Client: What chemical problem does this site pose? The target is a DUF2442 domain-containing protein from Rhodospirillales.

Target sequence: MRTPRIKSVTTLPGFKLRLEWDVGQISVVDIADIIDRYEIFAPIRENPARFDQVTIGEYGYDLHWSDLMEIPCTQLWQRSQVQAAE

The starting minibinder is: SDKYFKQLIEMAIEDLELQIDELKDDFDDYEDKGEVEEFIAEFEALLEGLKQGSREAYDKYKSIVLNGRPDLIPRKQ

Predicted starting complex, target first:
Amino acid sequence: MRTPRIKSVTTLPGFKLRLEWDVGQISVVDIADIIDRYEIFAPIRENPARFDQVTIGEYGYDLHWSDLMEIPCTQLWQRSQVQAAE
Amino acid sequence: SDKYFKQLIEMAIEDLELQIDELKDDFDDYEDKGEVEEFIAEFEALLEGLKQGSREAYDKYKSIVLNGRPDLIPRKQ
Repeated sequence: MRTPRIKSVTTLPGFKLRLEWDVGQISVVDIADIIDRYEIFAPIRENPARFDQVTIGEYGYDLHWSDLMEIPCTQLWQRSQVQAAE
Repeated sequence: SDKYFKQLIEMAIEDLELQIDELKDDFDDYEDKGEVEEFIAEFEALLEGLKQGSREAYDKYKSIVLNGRPDLIPRKQ
């Protein structure tokens, strides 16, 4: 099965993302653990307002906050499925 | 730093393993199976390089996988 690609993104409080997928699903995904886990995301921890400066990568393959601050669609989709399957 | 790069590698490995599984699972959906076999072989070689911590493999992964190259492989109607 092909992981859906990201069509749109909106940031929400608490390091959450509202995502529209190219298959028509809309998800709210919590990524606070990713922000806390990786050293690359330190600029967002130091200035949480930077979380709102997200863009969608080419073809919806990932989300970018910088060249190296990026999250692939596969991890976001997995999280959306766990949270929705409740 | 080394910890920083190791974390990038970890994320790339997880993504690439899923991408390889998708190509294999959908193999019969592709018009040119030889082209898909080449992508699978290239991705598996990249995965091995990532597991060894290769920066060259990471740079290539970003150039190929994150730029959506797999979506350009034609599927049957």

Consultant: The site mixes greasy and charged groups. The target's Tyr38, Ile40, Tyr61, Leu68 and Ile71 offer nonpolar surface, with acidic Glu39 and Glu70 and basic Arg2, Arg5 and Arg37 among them. A binder has to cover that surface without stranding polar groups away from water. All the structures and binding outcomes we discuss are computed, and none is measured.

Client: Each swap is made in the binder, on the best design so far, which I'll call the incumbent. Take Glu22→Gln. This first-helix glutamate lies against the target's Arg2 and Thr3, hydrogen bonding to Thr3's side chain and backbone. Is the variant a stronger or weaker binder?

Consultant: Neither, it is predicted to be about on par, so Glu22 stays. Glutamine still touches Arg2 and bonds to Thr3's side chain, though the backbone bond goes. The negative charge seems dispensable here.

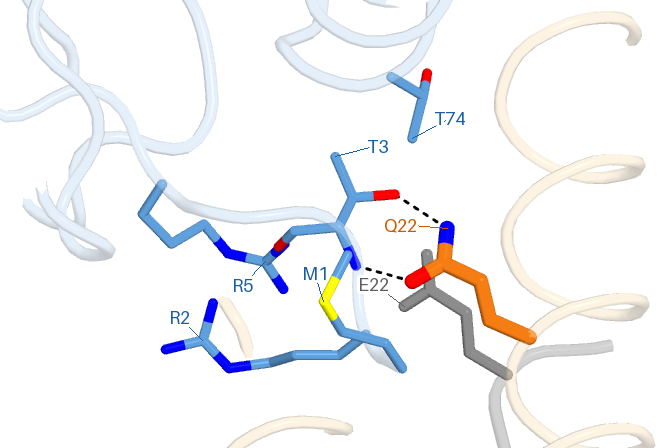
Glu22→Gln near the target's Arg2 and Thr3, with the old side chain gray, the new one orange and target residues blue. Here and below, any dashes link polar atoms that lie close in one sampled model; the discussion ignores those that don't recur across predictions.

Client: In the same helix, Glu14 rests on the target's Gln75, while Asp15 touches its Pro72 and hydrogen bonds to Thr74. Does Glu14→Lys with Asp15→Ile enhance binding?

Consultant: No, it reduces predicted binding and is dropped. No reliable pose emerges. Isoleucine cannot make aspartate's hydrogen bond, and lysine reverses a charge, so either could be responsible.

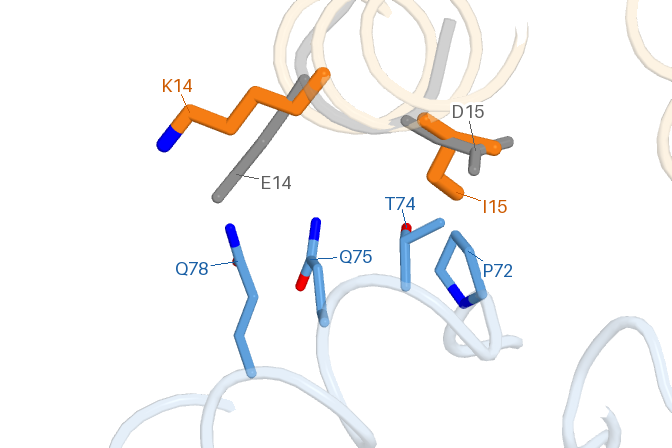
Asp15→Ile and Glu14→Lys, laid onto the earlier pose beside the target's Pro72, Thr74 and Gln75.

Client: Asp71, in the binder's tail loop, forms salt bridges with the target's Arg2 and Arg5. Assess whether Asp71→Glu damages binding.

Consultant: It doesn't; modelled binding is stable, and the incumbent stands. The longer acid has no lasting target contact, while the binder's Leu8 gains contact with the target's Leu68, and its Tyr58 bonds to the target's Glu70. Those gains may compensate, or exposed salt bridges may be worth little.

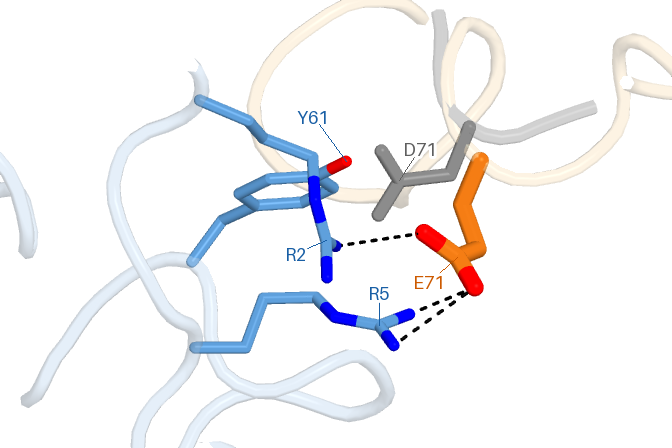
Asp71→Glu with the target's Arg2, Arg5 and Tyr61.

Client: First-helix Leu8 grazes the target's Leu68, and third-helix Leu66 only brushes its Glu58, Tyr61, Asp62 and Glu70. Rank Leu8→Met with Leu66→Lys against the incumbent: which binds more strongly?

Consultant: Neither; they look equivalent in the predictions, so both leucines remain. Methionine settles against the target's Leu68 and lysine pairs with its Glu70. The new contacts may only repay the cost of ordering flexible side chains.

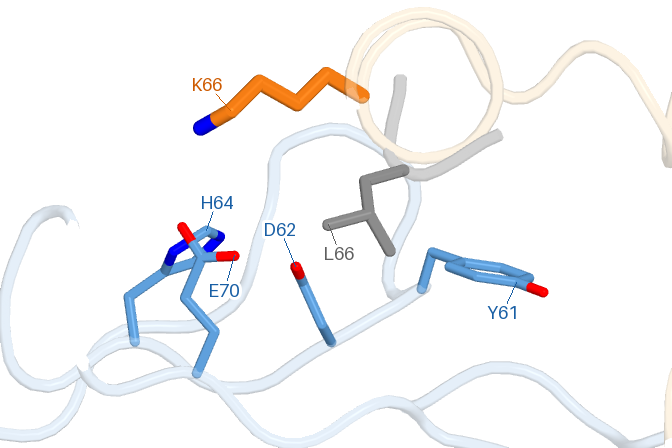
Leu66→Lys near the target's Tyr61, Asp62 and Glu70.

Client: Give me a call on Leu8→Lys with Val65→Ile: keep, cut, or indifferent? Leu8 has that faint touch on the target's Leu68, and third-helix Val65 sits on its Tyr61.

Consultant: Keep; predicted binding improves, and this becomes the incumbent. Lys8 hydrogen bonds to the backbone of the target's Leu68 and forms a salt bridge with its Glu70, while Ile65 stays on Tyr61. The binder's Gln7 gains a bond to the target's Ile40 backbone, and its Lys62 loses one to the target's Asp67. Lysine plausibly suits this oxygen-rich spot, but isoleucine's extra bulk may contribute too.

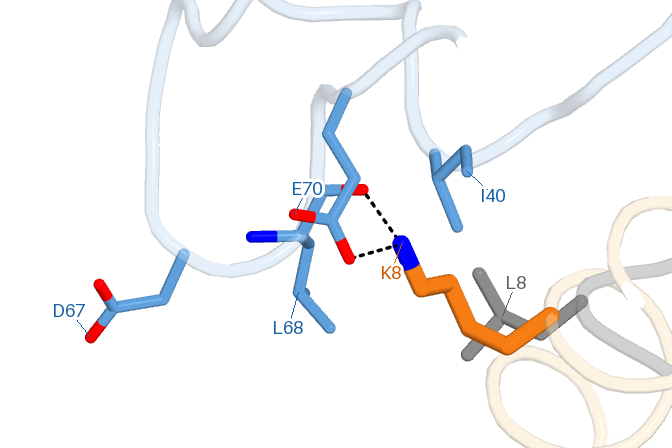
Leu8→Lys beside the target's Leu68 and Glu70.

Client: Gln19, in the first helix, lies against the target's Tyr61 and hydrogen bonds to it. Is Gln19→Tyr harmful or helpful to the complex?

Consultant: Harmful, by prediction, so Gln19 stays. Tyrosine finds no steady partner, and the binder's Asp15 also loses its hold on the target's Tyr61. New contacts elsewhere don't make up for it. The ring probably cannot fit where the slimmer amide bonds.

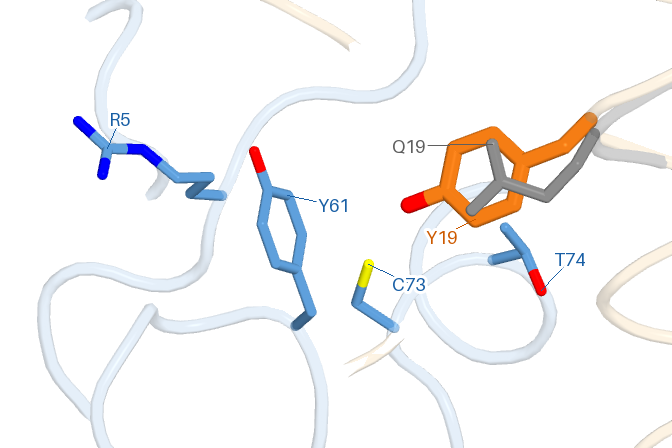
Gln19→Tyr near the target's Tyr61 and Thr74.

Client: Along that helix, Tyr4 covers the target's Glu39, Ile40 and Leu68. Met11 contacts its Tyr38 and Ile71, with a backbone bond to Gln75. Is Tyr4→Asp with Met11→Ser stronger or weaker?

Consultant: Far weaker in the predictions, with no dependable pose, and it is discarded. Both swaps put small polar groups where large side chains cover nonpolar surface, and aspartate may also repel the target's Glu39. Their shares of the loss can't be separated.

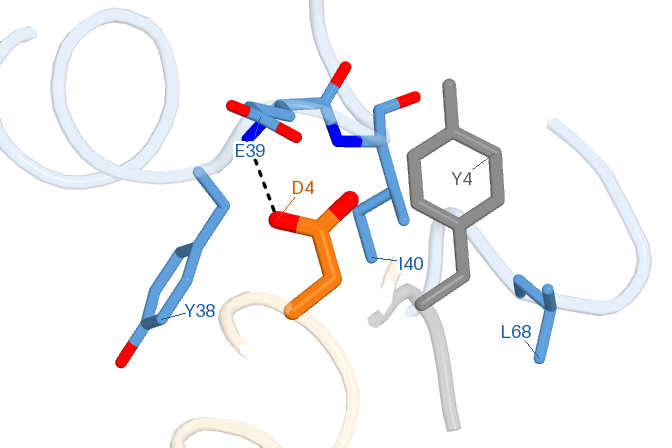
Tyr4→Asp by the target's Glu39, Ile40 and Leu68.

Client: First-helix Gln7 rests on the target's Tyr38 and Glu39 and hydrogen bonds to the backbone of Glu39 and Ile40. Does Gln7→Glu enhance binding?

Consultant: Yes, it enhances predicted binding and is carried forward. Glutamate retains those bonds and also nestles against Ile40, although the binder's Lys3 loses its salt bridge to the target's Glu39. Backbone NH groups at the start of a helix often welcome a carboxylate, which could explain an acid doing well beside another acid.

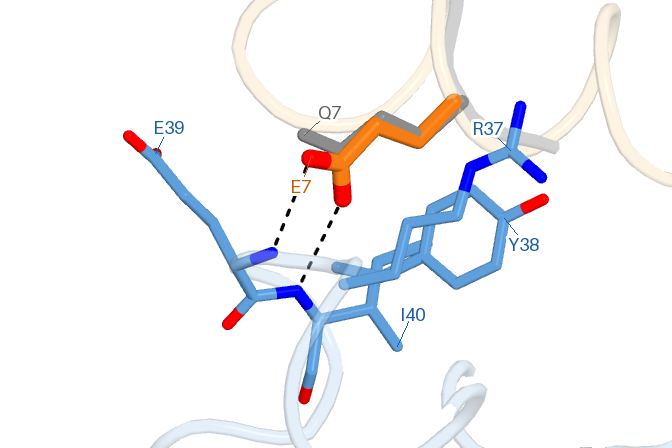
Gln7→Glu against the target's Tyr38, Glu39 and Ile40.

Client: Assess whether Glu7→Met with Gln19→Val damages binding. Glu7 holds that stretch of target backbone, while Gln19 bonds to the target's Tyr61 and touches its Thr74.

Consultant: It does; computed binding suffers badly, and the incumbent stands. The variant has no trustworthy pose. Neither replacement can reproduce the hydrogen bonds, a likely cause, though either swap could dominate.

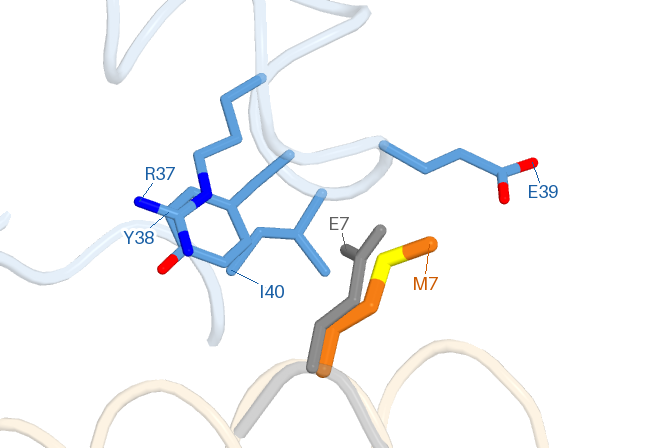
Glu7→Met by the target's Tyr38, Glu39 and Ile40.

Client: Neither first-helix Ile9 nor Gly68 in the binder's loop has a lasting target contact. Rank Ile9→Arg with Gly68→Lys against the incumbent.

Consultant: The variant appears stronger in the predictions and takes over. Arg9 stays clear of the target, but Lys68 lies on the target's Tyr59. The binder's Asp71 joins it there, and the backbone of its Ile65 bonds to that tyrosine. Lysine's long carbon chain may help seat the loop on the ring, though an indirect effect of Arg9 remains possible.

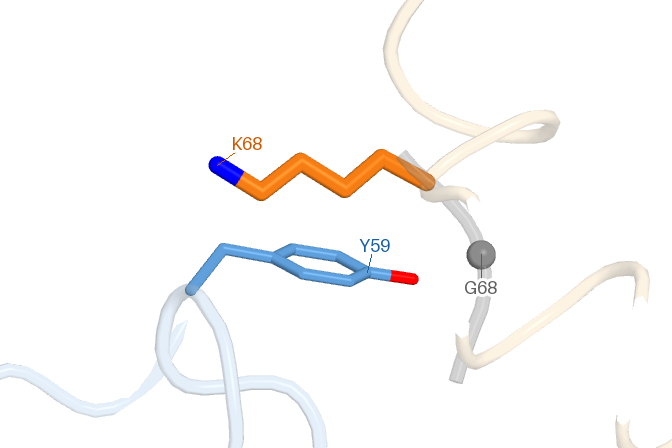
Gly68→Lys beside the target's Tyr59.

Client: Arg75, near the binder's tail end, leans on the target's Arg2. What's your call on Arg75→Trp?

Consultant: Cut; predicted binding worsens sharply. Tryptophan makes no stable contact. The binder's Asp26 also loses the target's Met1, and its Gln19 leaves the target's Thr74. The bulky ring may disturb this end of the interface, but the contacts don't fully explain so large a loss.

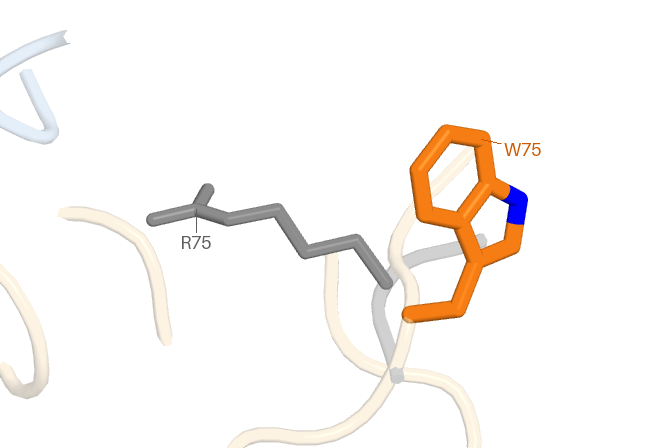
Arg75→Trp, with the old binder laid onto the new pose and no target residue close enough to draw.

Client: Is Tyr4→Phe with Lys8→Phe harmful or helpful? Tyr4 covers the target's Glu39, Ile40 and Leu68, and Lys8 engages its Leu68 backbone and Glu70.

Consultant: Very harmful, as modelled, and no convincing pose is found, so both are dropped. Tyr4 loses only a hydroxyl, whereas Lys8 trades its charge for a bulky ring. That makes position 8 the likelier culprit, without proving it.

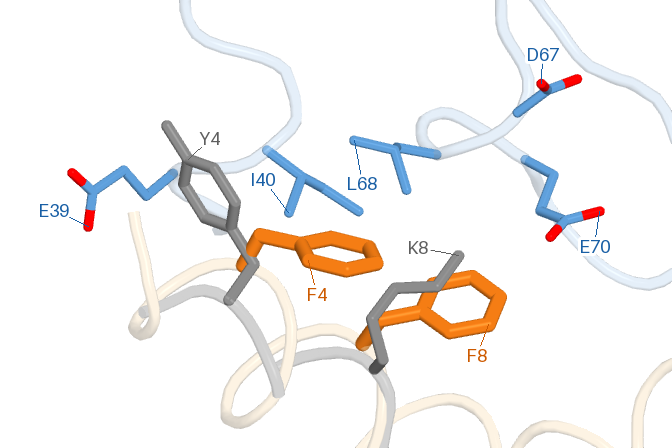
Lys8→Phe and Tyr4→Phe near the target's Ile40, Leu68 and Glu70.

Client: Now Lys8→Ala with Lys68→Gly. Lys8 has those same partners, and Lys68 rests on the target's Tyr59. Stronger or weaker?

Consultant: Weaker, by prediction, so both lysines stay. Alanine touches the target's Leu68 but makes no polar bonds. Glycine hardly reaches its Tyr59, and the binder's Ile65 and Asp71 let go of that ring too. This fits a role for either lysine, or both.

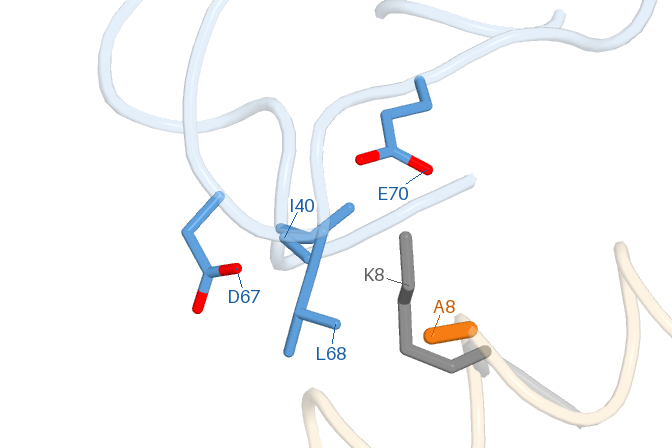
Lys8→Ala near the target's Leu68 and Glu70.

Client: Leu18, in the first helix, presses against the target's Thr74, Gln75 and Gln78. Does Leu18→Ala enhance binding?

Consultant: Yes, predicted binding is enhanced, and this is the new incumbent. Alanine touches only Thr74, and the binder's Met11 and Glu14 lose their contacts with the target's Gln75. Leucine may have been crowding a polar patch, so that a smaller side chain sits better despite touching less.

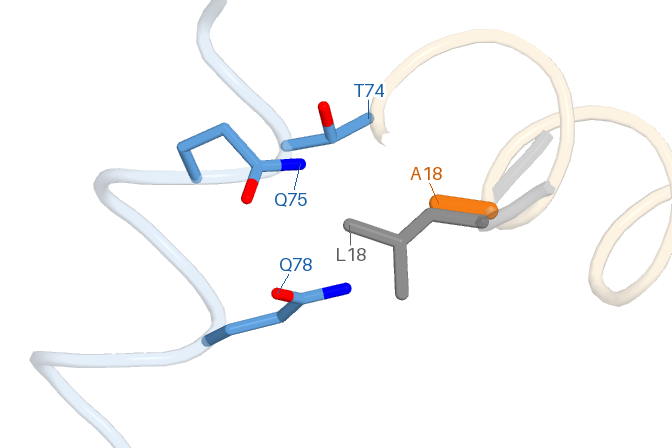
Leu18→Ala facing the target's Thr74, Gln75 and Gln78.

Client: Glu7 bonds to the backbone of the target's Glu39 and Ile40. Ile65 sits on its Tyr61, with a backbone bond to Tyr59. Assess whether Glu7→Ile with Ile65→Val damages binding.

Consultant: It does; modelled binding suffers greatly, and the pair is rejected. Ile7 touches the target's Tyr38 and Ile40 but leaves the backbone without its partner. Val65 keeps the Tyr61 contact and loses the Tyr59 bond. Since earlier designs tolerate valine, I suspect position 7, though the swap isn't tested alone.

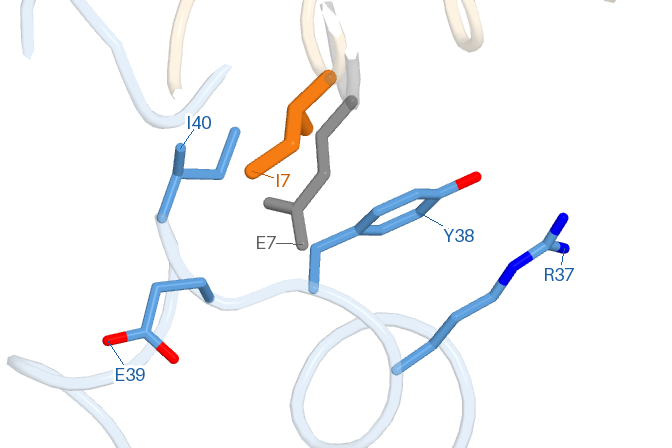
Glu7→Ile against the target's Tyr38, Glu39 and Ile40.

Client: In the binder's loop, Arg69 has no regular target contact and Pro70 skims the target's Arg5 and Tyr59. Rank Arg69→Gln with Pro70→Met against the incumbent.

Consultant: They look equivalent in the predictions, so the incumbent remains. Gln69 stays unengaged and Met70 reaches the target's Tyr61, but the binder's Ile65 and Asp71 lose the target's Tyr59. The loop seems to trade one tyrosine for the other.

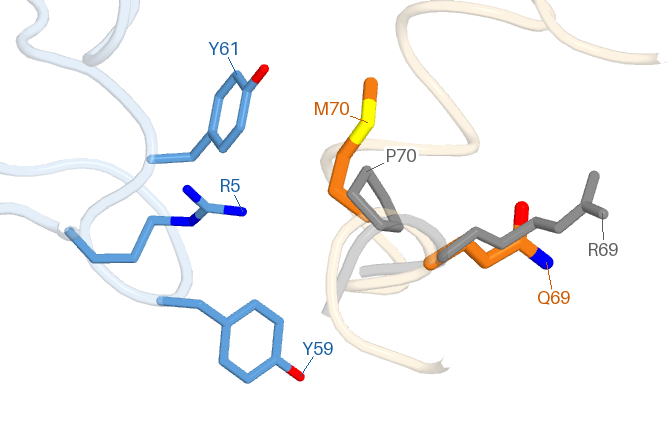
Pro70→Met and Arg69→Gln near the target's Arg5, Tyr59 and Tyr61.

Client: Gln19 hydrogen bonds to the target's Tyr61, and Lys76 in the binder's tail has no steady partner. Keep, cut, or indifferent on Gln19→Leu with Lys76→Ala?

Consultant: Cut; predicted binding worsens greatly. Leucine contacts the target's Tyr61 and Thr74 without the hydrogen bond, and Ala76 stays unengaged. The binder's Ile65 and Lys68 also lose the target's Tyr59. Every variant replacing Gln19 fares worse, which suggests its amide matters, although only tyrosine is tried alone.

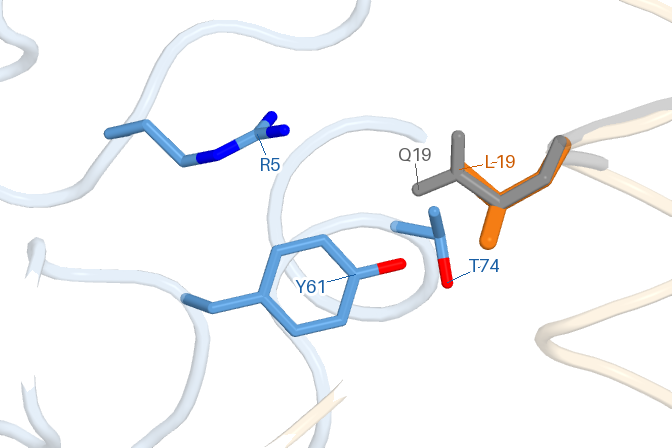
Gln19→Leu beside the target's Tyr61 and Thr74.

Client: Third-helix Lys62 forms a salt bridge with the target's Glu70. Is Lys62→Ser harmful or helpful?

Consultant: Severely harmful, by prediction, so Lys62 stays. Serine makes no lasting contact, and the binder's Ile65 and Asp71 lose the target's Tyr59. The salt bridge probably helps position the third helix and the loop beyond it.

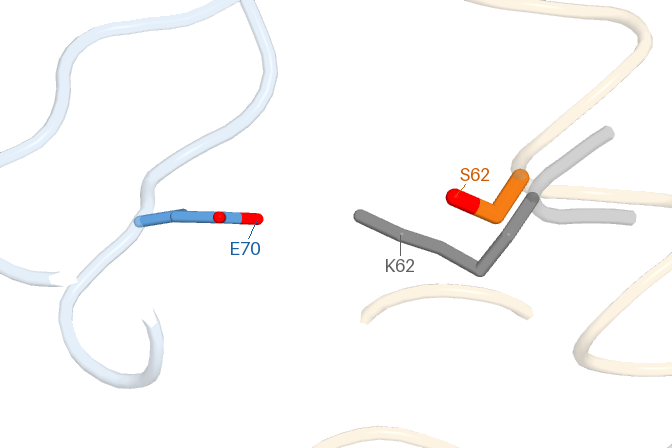
Lys62→Ser opposite the target's Glu70.

Client: Leu72, in the binder's loop, has no consistent target contact. Is Leu72→Ala stronger or weaker?

Consultant: Neither; predicted binding is about level, and the incumbent stands. Alanine is also out of contact, so this side chain apparently contributes little to the interface.

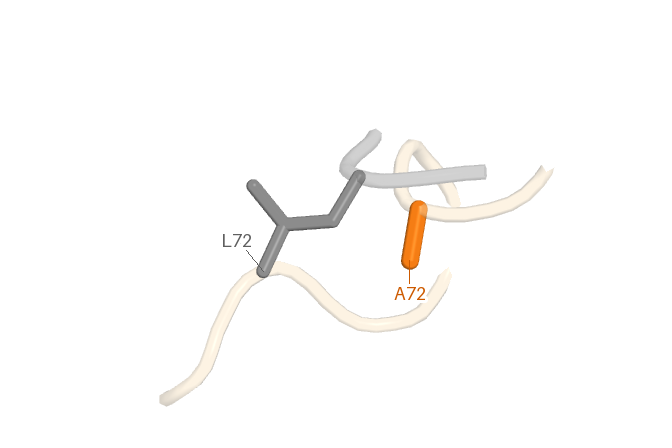
Leu72→Ala, with no target residue near enough to be drawn.

Client: Which design comes out best overall?

Consultant: The one combining Gln7→Glu, Leu8→Lys, Ile9→Arg, Leu18→Ala, Val65→Ile and Gly68→Lys. It is predicted to bind far better than the start, with a confidently modelled interface.

Its sequence is: SDKYFKEKREMAIEDLEAQIDELKDDFDDYEDKGEVEEFIAEFEALLEGLKQGSREAYDKYKSIILNKRPDLIPRKQ

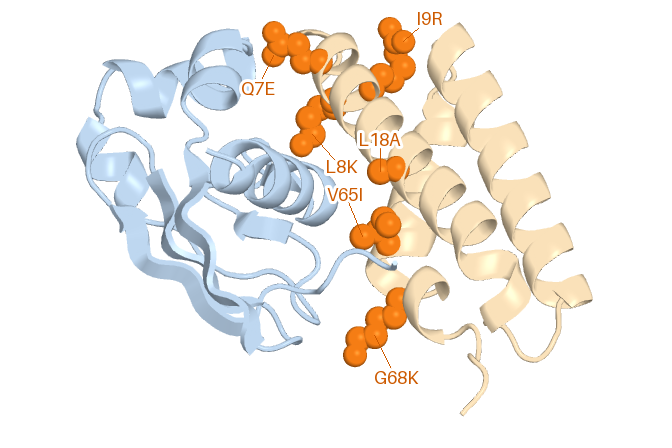
The final complex, with the target pale blue, the binder pale orange and side chains that differ from the start as orange spheres.

Client: So what does this target want from a binder?

Consultant: The predictions favor a first helix that combines nonpolar cover with well-placed polar groups. Tyr4 and Met11 supply bulk over the target's Ile40, Leu68, Tyr38 and Ile71, and Glu7 offers a carboxylate to its Glu39 and Ile40 backbone. Asp15 and Gln19 hydrogen bond to the target's Tyr61, with Asp15 also reaching Thr74, and position 18 is better small. Lysines at binder positions 8 and 62 meet the target's Glu70, while Ile65 and Lys68 lie on its Tyr61 and Tyr59.

The firmest evidence, from single swaps, supports Glu7, Ala18, Gln19, Lys62 and Arg75; the other preferences rest on paired swaps. The predictions disfavor greasy replacements for the hydrogen-bonding residues at 7, 8, 15 and 19, shrinking 4 and 11 together, removing the lysine at 62, and tryptophan at 75.